# Substitutions in a minibinder against an MmcQ/YjbR family protein

Target, a bacterial MmcQ/YjbR family DNA-binding protein: MDAEWLRKLCLSFPGTTEQIQWGYDLLFKVGGKMFAITPLEPAPVCLSFKASPETFAELTERQNIIPAPYLARAQWVGLQTRDALGHDELAELLRESYEMILAKLPKKMQEAIASGRSAGRAGRGGAGRRKKERSLEVAKKLRVGKKRKTRR

Starting binder, a 78-residue minibinder: SKEDLRESIREVAKAIKKAIKTPAEAELLELIMKNAGDSDEQKEIFNAHREEIAKTKDGREFLQLMKILLKIFVLLNQ

Predicted structure:
């Protein structure tokens, strides 16, 4: 598979948007939540997506398919080569990743996406503030270790 | 689960600590941590600093680990 094939497929899923983040990584999102990511430059993993527990276990036993680095616990798989999966199987797996993320969105947002309406923005501000506070707590724990080694 | 993602953060943080070779790399990590929960700001900070760090193989390895950390933050917060 190549990046244009991925874009055509993923953007065909209702409510899917794409963004470039962290340099040259292309992310596919539904309702603001990521379901697939592909680097646009050479990388050890060329595509990552979420899988069910059963699919994760099956896929990661195959040649050129690994648990996404540091994300095995979250059941993200990583393809090491563009041909690790056939197009029909990959298309079904990407649809399943999309559907798992879609199902976790607020029901009103799911209904808006299904009807072709734009996703609502209500509640995102509040959720974003709480996420920021929790992320800061995690960052503080990491900073304790890093302060001993960073500035001189 | 969120606890699984927190453990993943601890694991990647150990790898990042081993990969830091320069003050620029340490500063990028510090700035990313200061902006936990603000993924748009983290993206801008990362993009502004990555070019200089990417000039070496060690810097490119560090940046790959930083991208994993940023991805985990996104997953933890979504």
């Amino acid at each position: 598979m190549d990046a244009e094939w991925l874009r055509k497929l993923c953007l065909s899923f209702p409510g899917t948007t794409e963004q470039i983040q962290w340099g040259y990584d292309l992310l596919f999102k539904v309702g603001g939540k990521m379901f697939a990511i592909t680097p646009l430059e050479p990388a050890p993993v060329c595509l990552s997506f979420k899988a069910s527990p059963e699919t994760f276990a099956e896929l990661t036993e195959r040649q050129n398919i690994i648990p996404a680095p540091y994300l095995a616990r979250a059941q993200w798989v990583g393809l090491q080569t563009r041909d690790a999966l056939g197009h029909d199987e990959l298309a079904e797996l990407l649809r399943e990743s999309y559907e798992m993320i879609l199902a976790k969105l607020p029901k009103k947002m799911q209904e808006a996406i299904a009807s072709g309406r734009s996703a609502g923005r209500a509640g995102r501000g509040g959720a974003g503030r709480r996420k920021k506070e929790r992320s800061l707590e995690v960052a503080k724990k990491l900073r304790v270790g890093k302060k001993r080694k960073t500035r001189r | 689960s969120k606890e699984d993602l927190r453990e993943s953060i601890r694991e990647v943080a150990k790898a990042i600590k081993k990969a830091i070779k320069t003050p620029a790399e340490a500063e990028l990590l510090e700035l990313i941590m200061k902006n936990a929960g603000d993924s748009d700001e983290q993206k801008e900070i990362f993009n502004a600093h990555r070019e200089e760090i990417a000039k070496t193989k060690d810097g490119r390895e560090f940046l790959q680990l930083m991208k994993i950390l940023l991805k985990i933050f996104v997953l933890l917060n979504q």

The target site includes strand residues Q21, W22, G23, D25 and M34, loop residues Y70 and L71, and helical residues R73 and K131. The binder meets it mainly through helices 1, 3 and 4. All structures and changes in binding here are computed, not measured.

Each candidate makes one substitution in the template, the best design so far. Substituted positions always belong to the binder.

## Candidate 1: E to I at position 7

E7, in helix 1, rests against target R73. How does isoleucine here change binding?

Result: It boosts predicted binding, and this candidate becomes the template. The binder repositions, with I7 still against R73. Isoleucine may suit the arginine's hydrocarbon stem, but the contacts alone do not explain the gain.

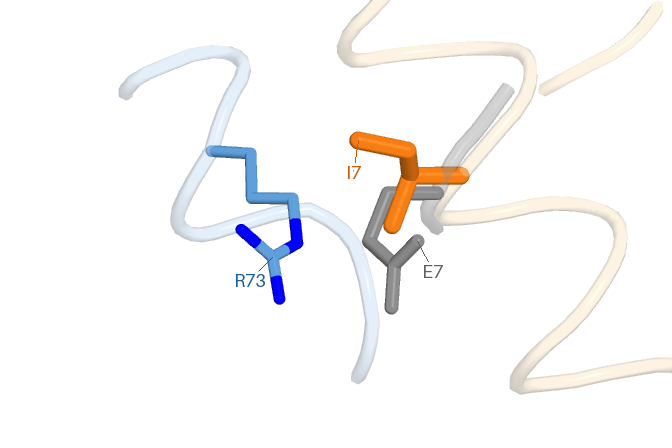
E to I at position 7 beside target R73, with the old binder overlaid on the new pose, the old side chain gray, the new orange and target residues blue. Dashes in these pictures mark polar contacts in a single prediction; some don't hold up in repeat predictions, and the text doesn't count them.

## Candidate 2: L to D at position 5

L5, in helix 1, grazes target L71 and A74. Is there reason to worry that aspartate might wreck binding?

Result: No, predicted binding is about the same, and the template stands. D5 grazes only A74. As the binder shifts, its N47 hydrogen-bonds to the backbone of target G23 and its R50 pairs with target E41. Position 5 seems peripheral.

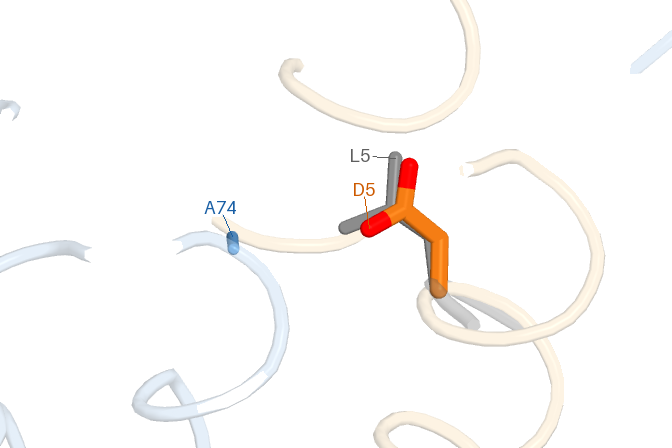
L to D at position 5 near target A74, with the old binder overlaid on the new pose.

## Candidate 3: F to Y at position 46

F46, in helix 3, lies against target W22. Does the tyrosine variant bind more tightly than the template?

Result: No, computed binding is essentially unchanged, so F46 stays. Y46 keeps the W22 contact despite some movement of the binder. The shared aromatic ring probably does the work.

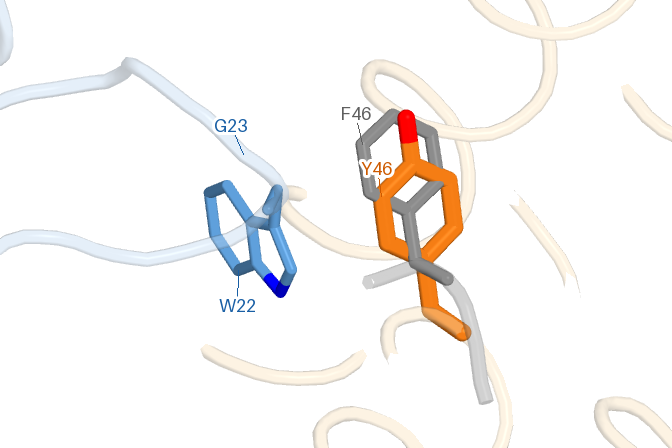
F to Y at position 46, with target W22 and G23.

## Candidate 4: L to S at position 75

L75, in helix 4, nestles against target M34 and W76. What consequence does serine have for binding?

Result: Predicted binding becomes far weaker, and L75 is retained. The binder can no longer be placed reliably, so its new contacts are unknown. Small, polar serine presumably cannot cover this hydrophobic patch.

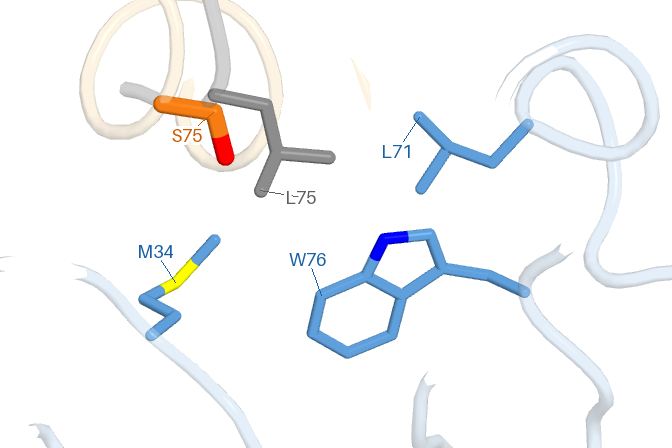
L to S at position 75, with target M34, L71 and W76.

## Candidate 5: K to D at position 43

K43, in helix 3, contacts target Q21. What does reversing its charge do to binding?

Result: It greatly boosts predicted binding, and this candidate becomes the template. In an altered pose, D43 touches target Q21 and W22, hydrogen-bonds to the W22 backbone and forms a salt bridge with K131. Binder N47 also bonds to the backbone of target G23. A short carboxylate likely suits this spot because it can accept a backbone hydrogen bond and complement nearby positive charge.

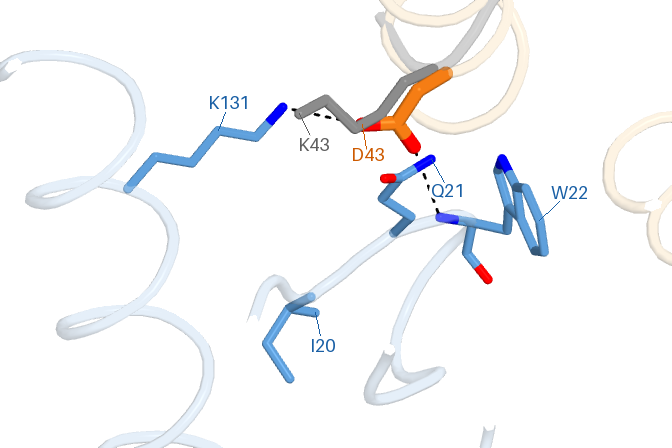
K to D at position 43, with target I20, Q21, W22 and K131.

## Candidate 6: E to K at position 44

E44, in helix 3, only brushes target K131. Should a positive charge here be a concern?

Result: No, it seems to leave predicted binding alone, and the template stands. K44 makes no lasting contact with the target, probably sitting too far out for its charge to matter.

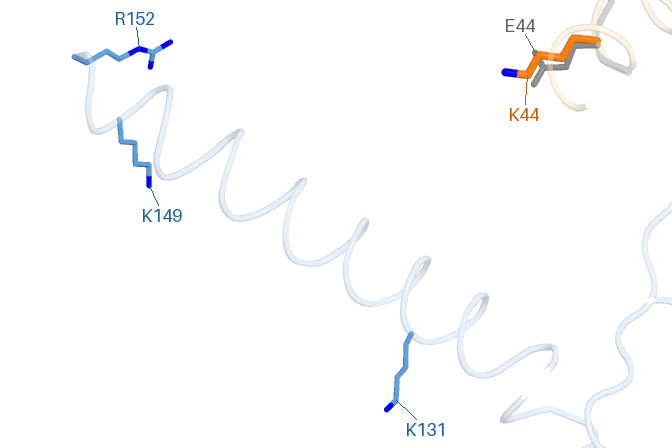
E to K at position 44, with target K131, K149 and R152.

## Candidate 7: R to M at position 50

R50, in helix 3, lies along target G23 and Y24 and forms a salt bridge with E41. Does the methionine variant bind more tightly?

Result: No, modelled binding is essentially unchanged, so R50 stays. M50 keeps the G23 and Y24 contacts, while binder K71 gains one with target M34. The salt bridge appears dispensable when a long side chain remains.

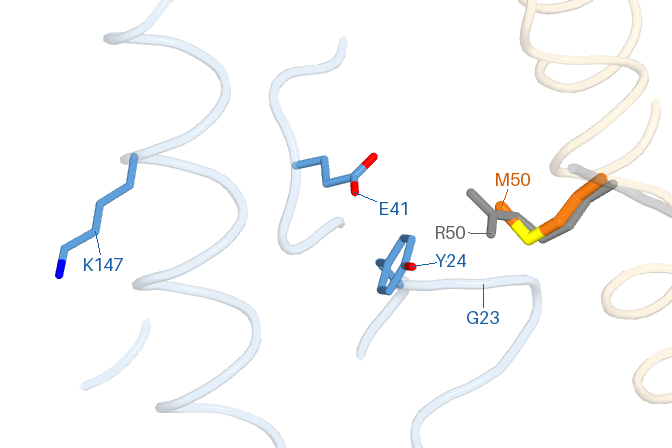
R to M at position 50, with target G23, Y24, E41 and K147.

## Candidate 8: V to F at position 12

V12, in helix 1, sits against target Y70. What follows for binding if it becomes phenylalanine?

Result: Predicted binding becomes weaker, and V12 is retained. F12 still touches Y70, but binder I7 loses target R73 and binder E11 loses Y70. A new salt bridge from binder K67 to target E41 does not compensate. The larger ring may prop helix 1 away from the target.

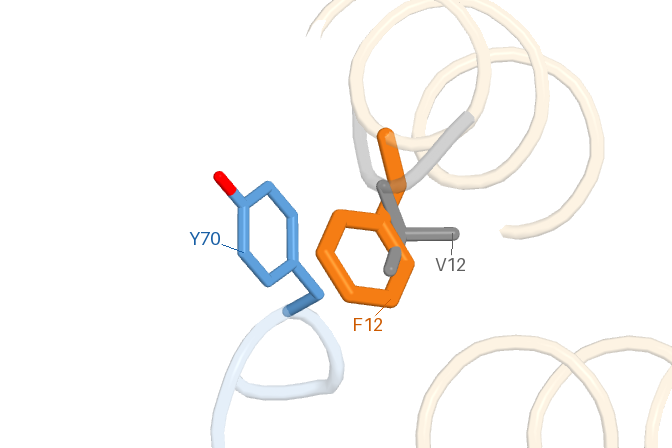
V to F at position 12, with target Y70.

## Candidate 9: D to Q at position 4

D4, early in helix 1, touches target R73. How does neutral glutamine change binding?

Result: It leaves predicted binding about as is, and the template stands. Q4 also touches R73, suggesting that this contact needs no negative charge.

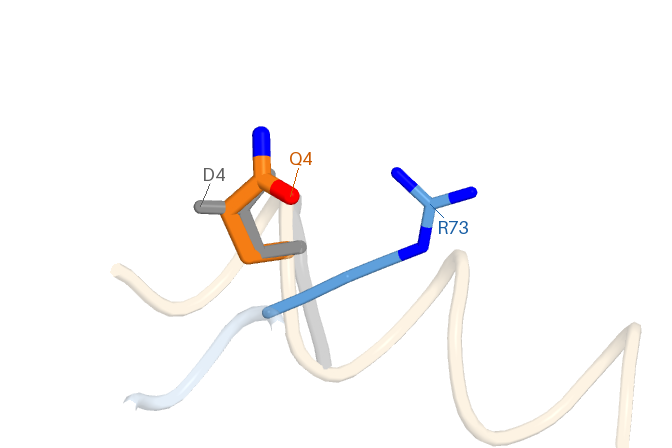
D to Q at position 4, with target R73.

## Candidate 10: E to D at position 51

E51, in helix 3, has no persistent target partner. Might shortening it harm binding?

Result: No, computed binding holds about level, and E51 stays. D51 likewise finds no regular partner, so little change is unsurprising.

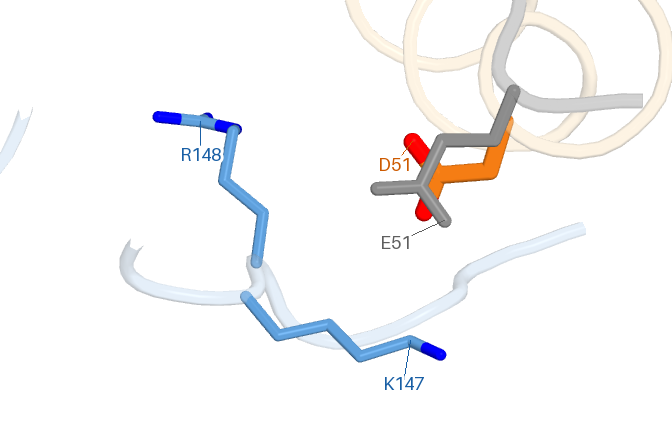
E to D at position 51, with target K147 and R148.

## Candidate 11: I to D at position 7

The template's I7 leans on target R73. Does aspartate give tighter binding?

Result: No, predicted binding is essentially unchanged, so I7 stays. D7 only skims R73, and binder K71 picks up target M34. Isoleucine outdid glutamate earlier yet ties with aspartate in this later template, so a simple preference for hydrophobic residues does not explain position 7.

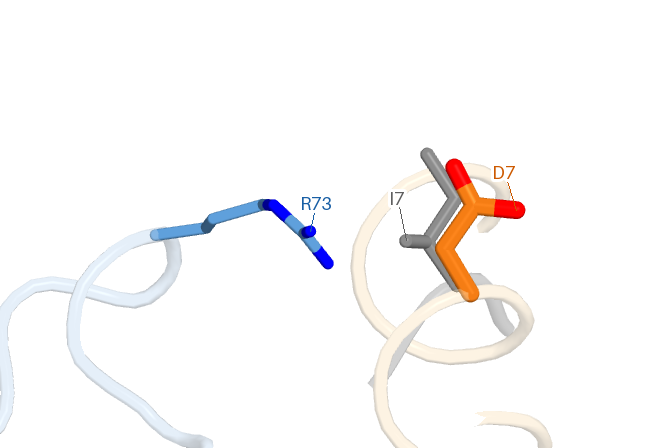
I to D at position 7, with target R73.

## Candidate 12: E to V at position 11

E11, in helix 1, contacts target Y70 and forms a salt bridge with R73. What consequence does valine have?

Result: Little or none; modelled binding is about the same, and the template stands. V11 keeps the Y70 contact, but the salt bridge goes and binder I7 parts from R73. Those R73 interactions apparently contribute little.

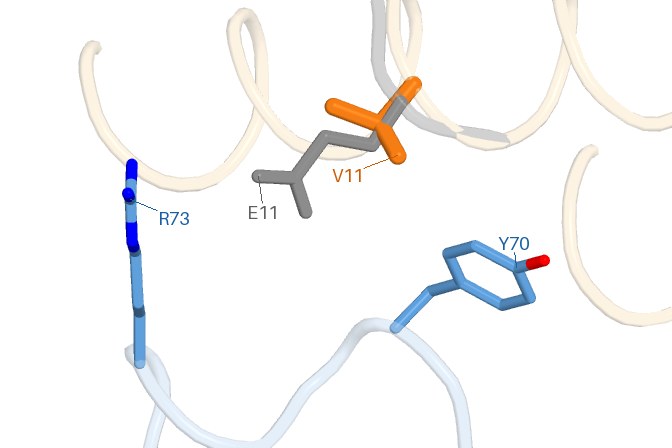
E to V at position 11, with target Y70 and R73.

## Candidate 13: F to R at position 46

F46 sets its ring against target W22. How does arginine change binding?

Result: It severely erodes predicted binding, and F46 is retained. The binder moves so that its L28, I32 and R50 join R46 against W22, while its D43 loses its contacts with target Q21 and W22, including the backbone hydrogen bond. Since tyrosine was tolerated, a ring here probably helps hold helix 3 in register.

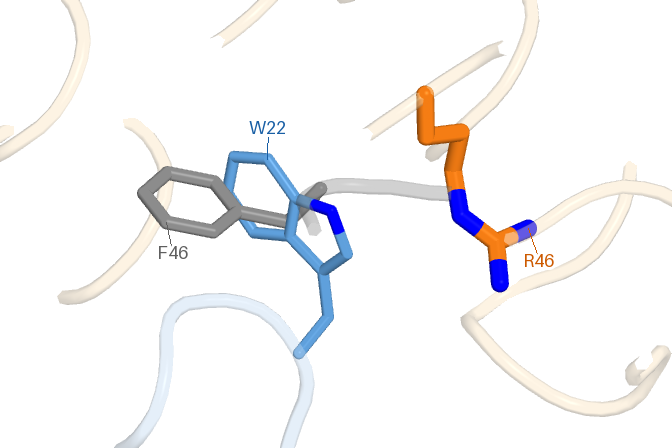
F to R at position 46 beside target W22, with the old binder overlaid on the new pose.

## Candidate 14: L to W at position 70

Binder L70, in helix 4, also adjoins target W22. Is tryptophan here a risk to binding?

Result: Yes, binding is predicted to worsen sharply, so L70 stays. W70 still meets W22, but the binder reseats, bringing its L65 against target Y70 and its Q78 against M34. The bulky indole probably cannot fit the original arrangement.

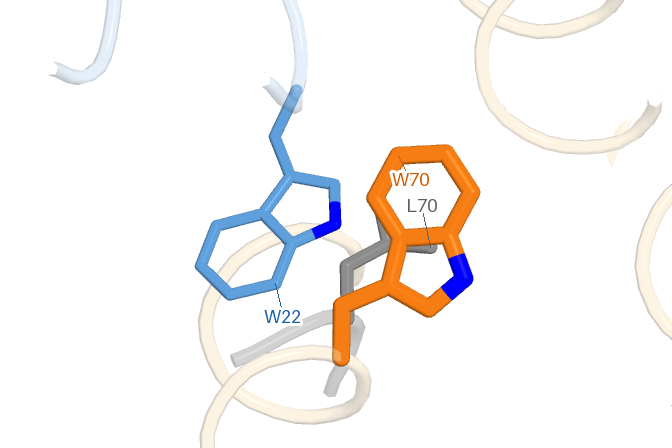
L to W at position 70 beside target W22, with the old binder overlaid on the new pose.

## Candidate 15: E to Y at position 11

E11 touches target Y70 and pairs with R73. Does the tyrosine variant bind more tightly?

Result: No, predicted binding is essentially unchanged, and the template stands. Y11 contacts Y70 without the salt bridge; binder I7 loses target R73 and binder K71 gains target M34. Position 11 seems to have room for quite different side chains.

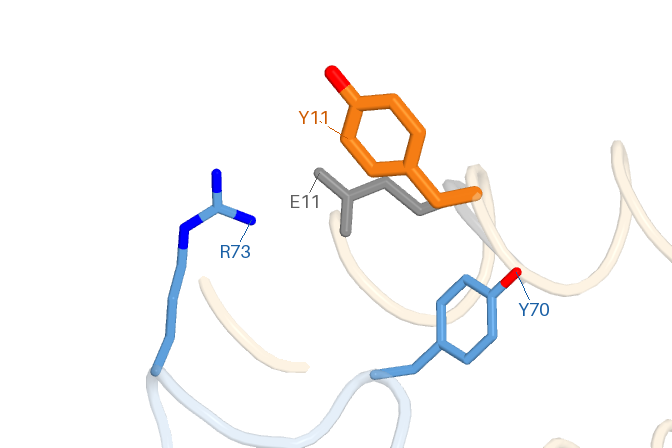
E to Y at position 11, with target Y70 and R73.

## Candidate 16: V to L at position 74

V74, in helix 4, contacts target W22 and M34. What consequence does leucine have?

Result: Predicted binding becomes stronger, and this candidate becomes the template. L74 has the same partners. Its extra carbon may fill the space between them more snugly, and leucine also favors helices more than valine does.

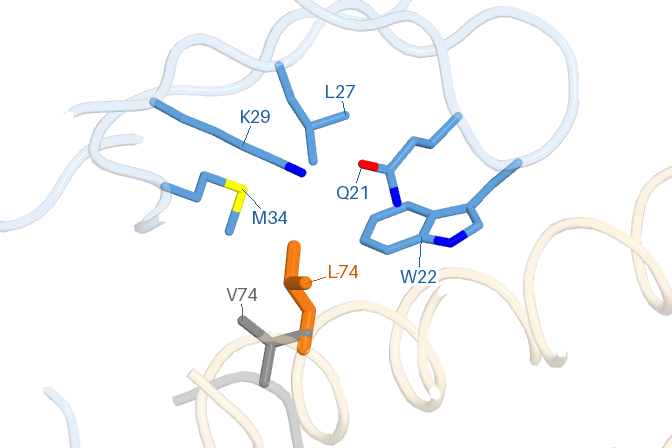
V to L at position 74, with target Q21, W22, L27, K29 and M34.

## Candidate 17: I to W at position 72

I72, in helix 4, rests on target L71. How does tryptophan change binding?

Result: It greatly erodes predicted binding, and I72 is retained. W72 touches target Y70, L71 and A74 and hydrogen-bonds to the Y70 backbone, while binder A15 also reaches Y70. However, binder S8 loses its own bond to that backbone, E11 loses Y70 and D4 loses R73. The indole likely displaces helix 1.

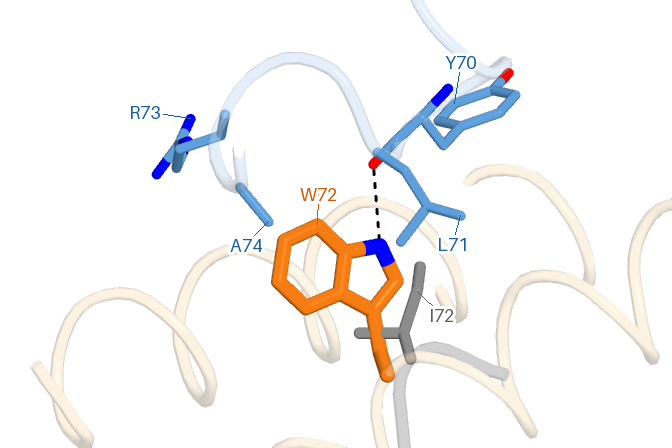
I to W at position 72, with target Y70, L71, R73 and A74.

## The final design

The best design overall is candidate 16, carrying E to I at position 7, K to D at position 43 and V to L at position 74. It is predicted to bind far better than the starting binder, with a confidently modelled interface.

Final sequence: SKEDLRISIREVAKAIKKAIKTPAEAELLELIMKNAGDSDEQDEIFNAHREEIAKTKDGREFLQLMKILLKIFLLLNQ

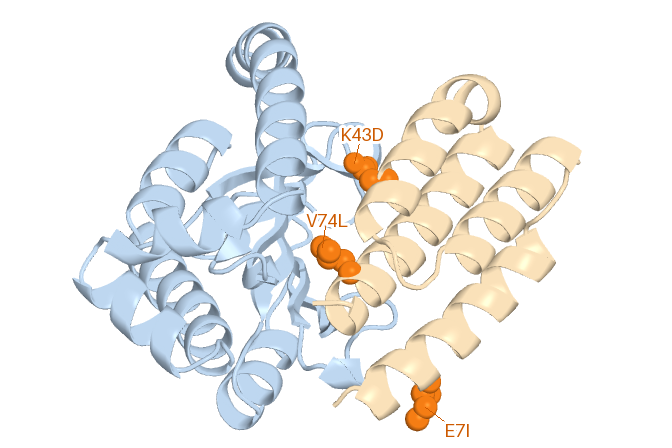
The final complex, with the target pale blue, the binder pale orange and side chains that differ from the start as orange spheres.

## What this target wants

The predictions favor a close hydrophobic fit around target W22 and M34. The binder supplies phenylalanine or tyrosine at position 46 and leucine at 70, 74 and 75. They also favor aspartate at 43, which hydrogen-bonds to the W22 backbone. In the final model, the salt bridge to target K131 comes from binder D40 rather than D43, so that pairing is the less certain part of the aspartate's benefit.

At target Y70 and L71, the predictions favor keeping the compact binder residues V12 and I72, which leave binder S8 able to reach the Y70 backbone. Binder positions 4, 5, 11, 44, 50 and 51 tolerate the substitutions tried, and position 7 shows no simple rule.

The changes to avoid, by these predictions, are large aromatics at positions 12, 70 and 72, arginine at 46 and serine at 75. Added contacts are no guarantee of improvement when they disturb the existing fit.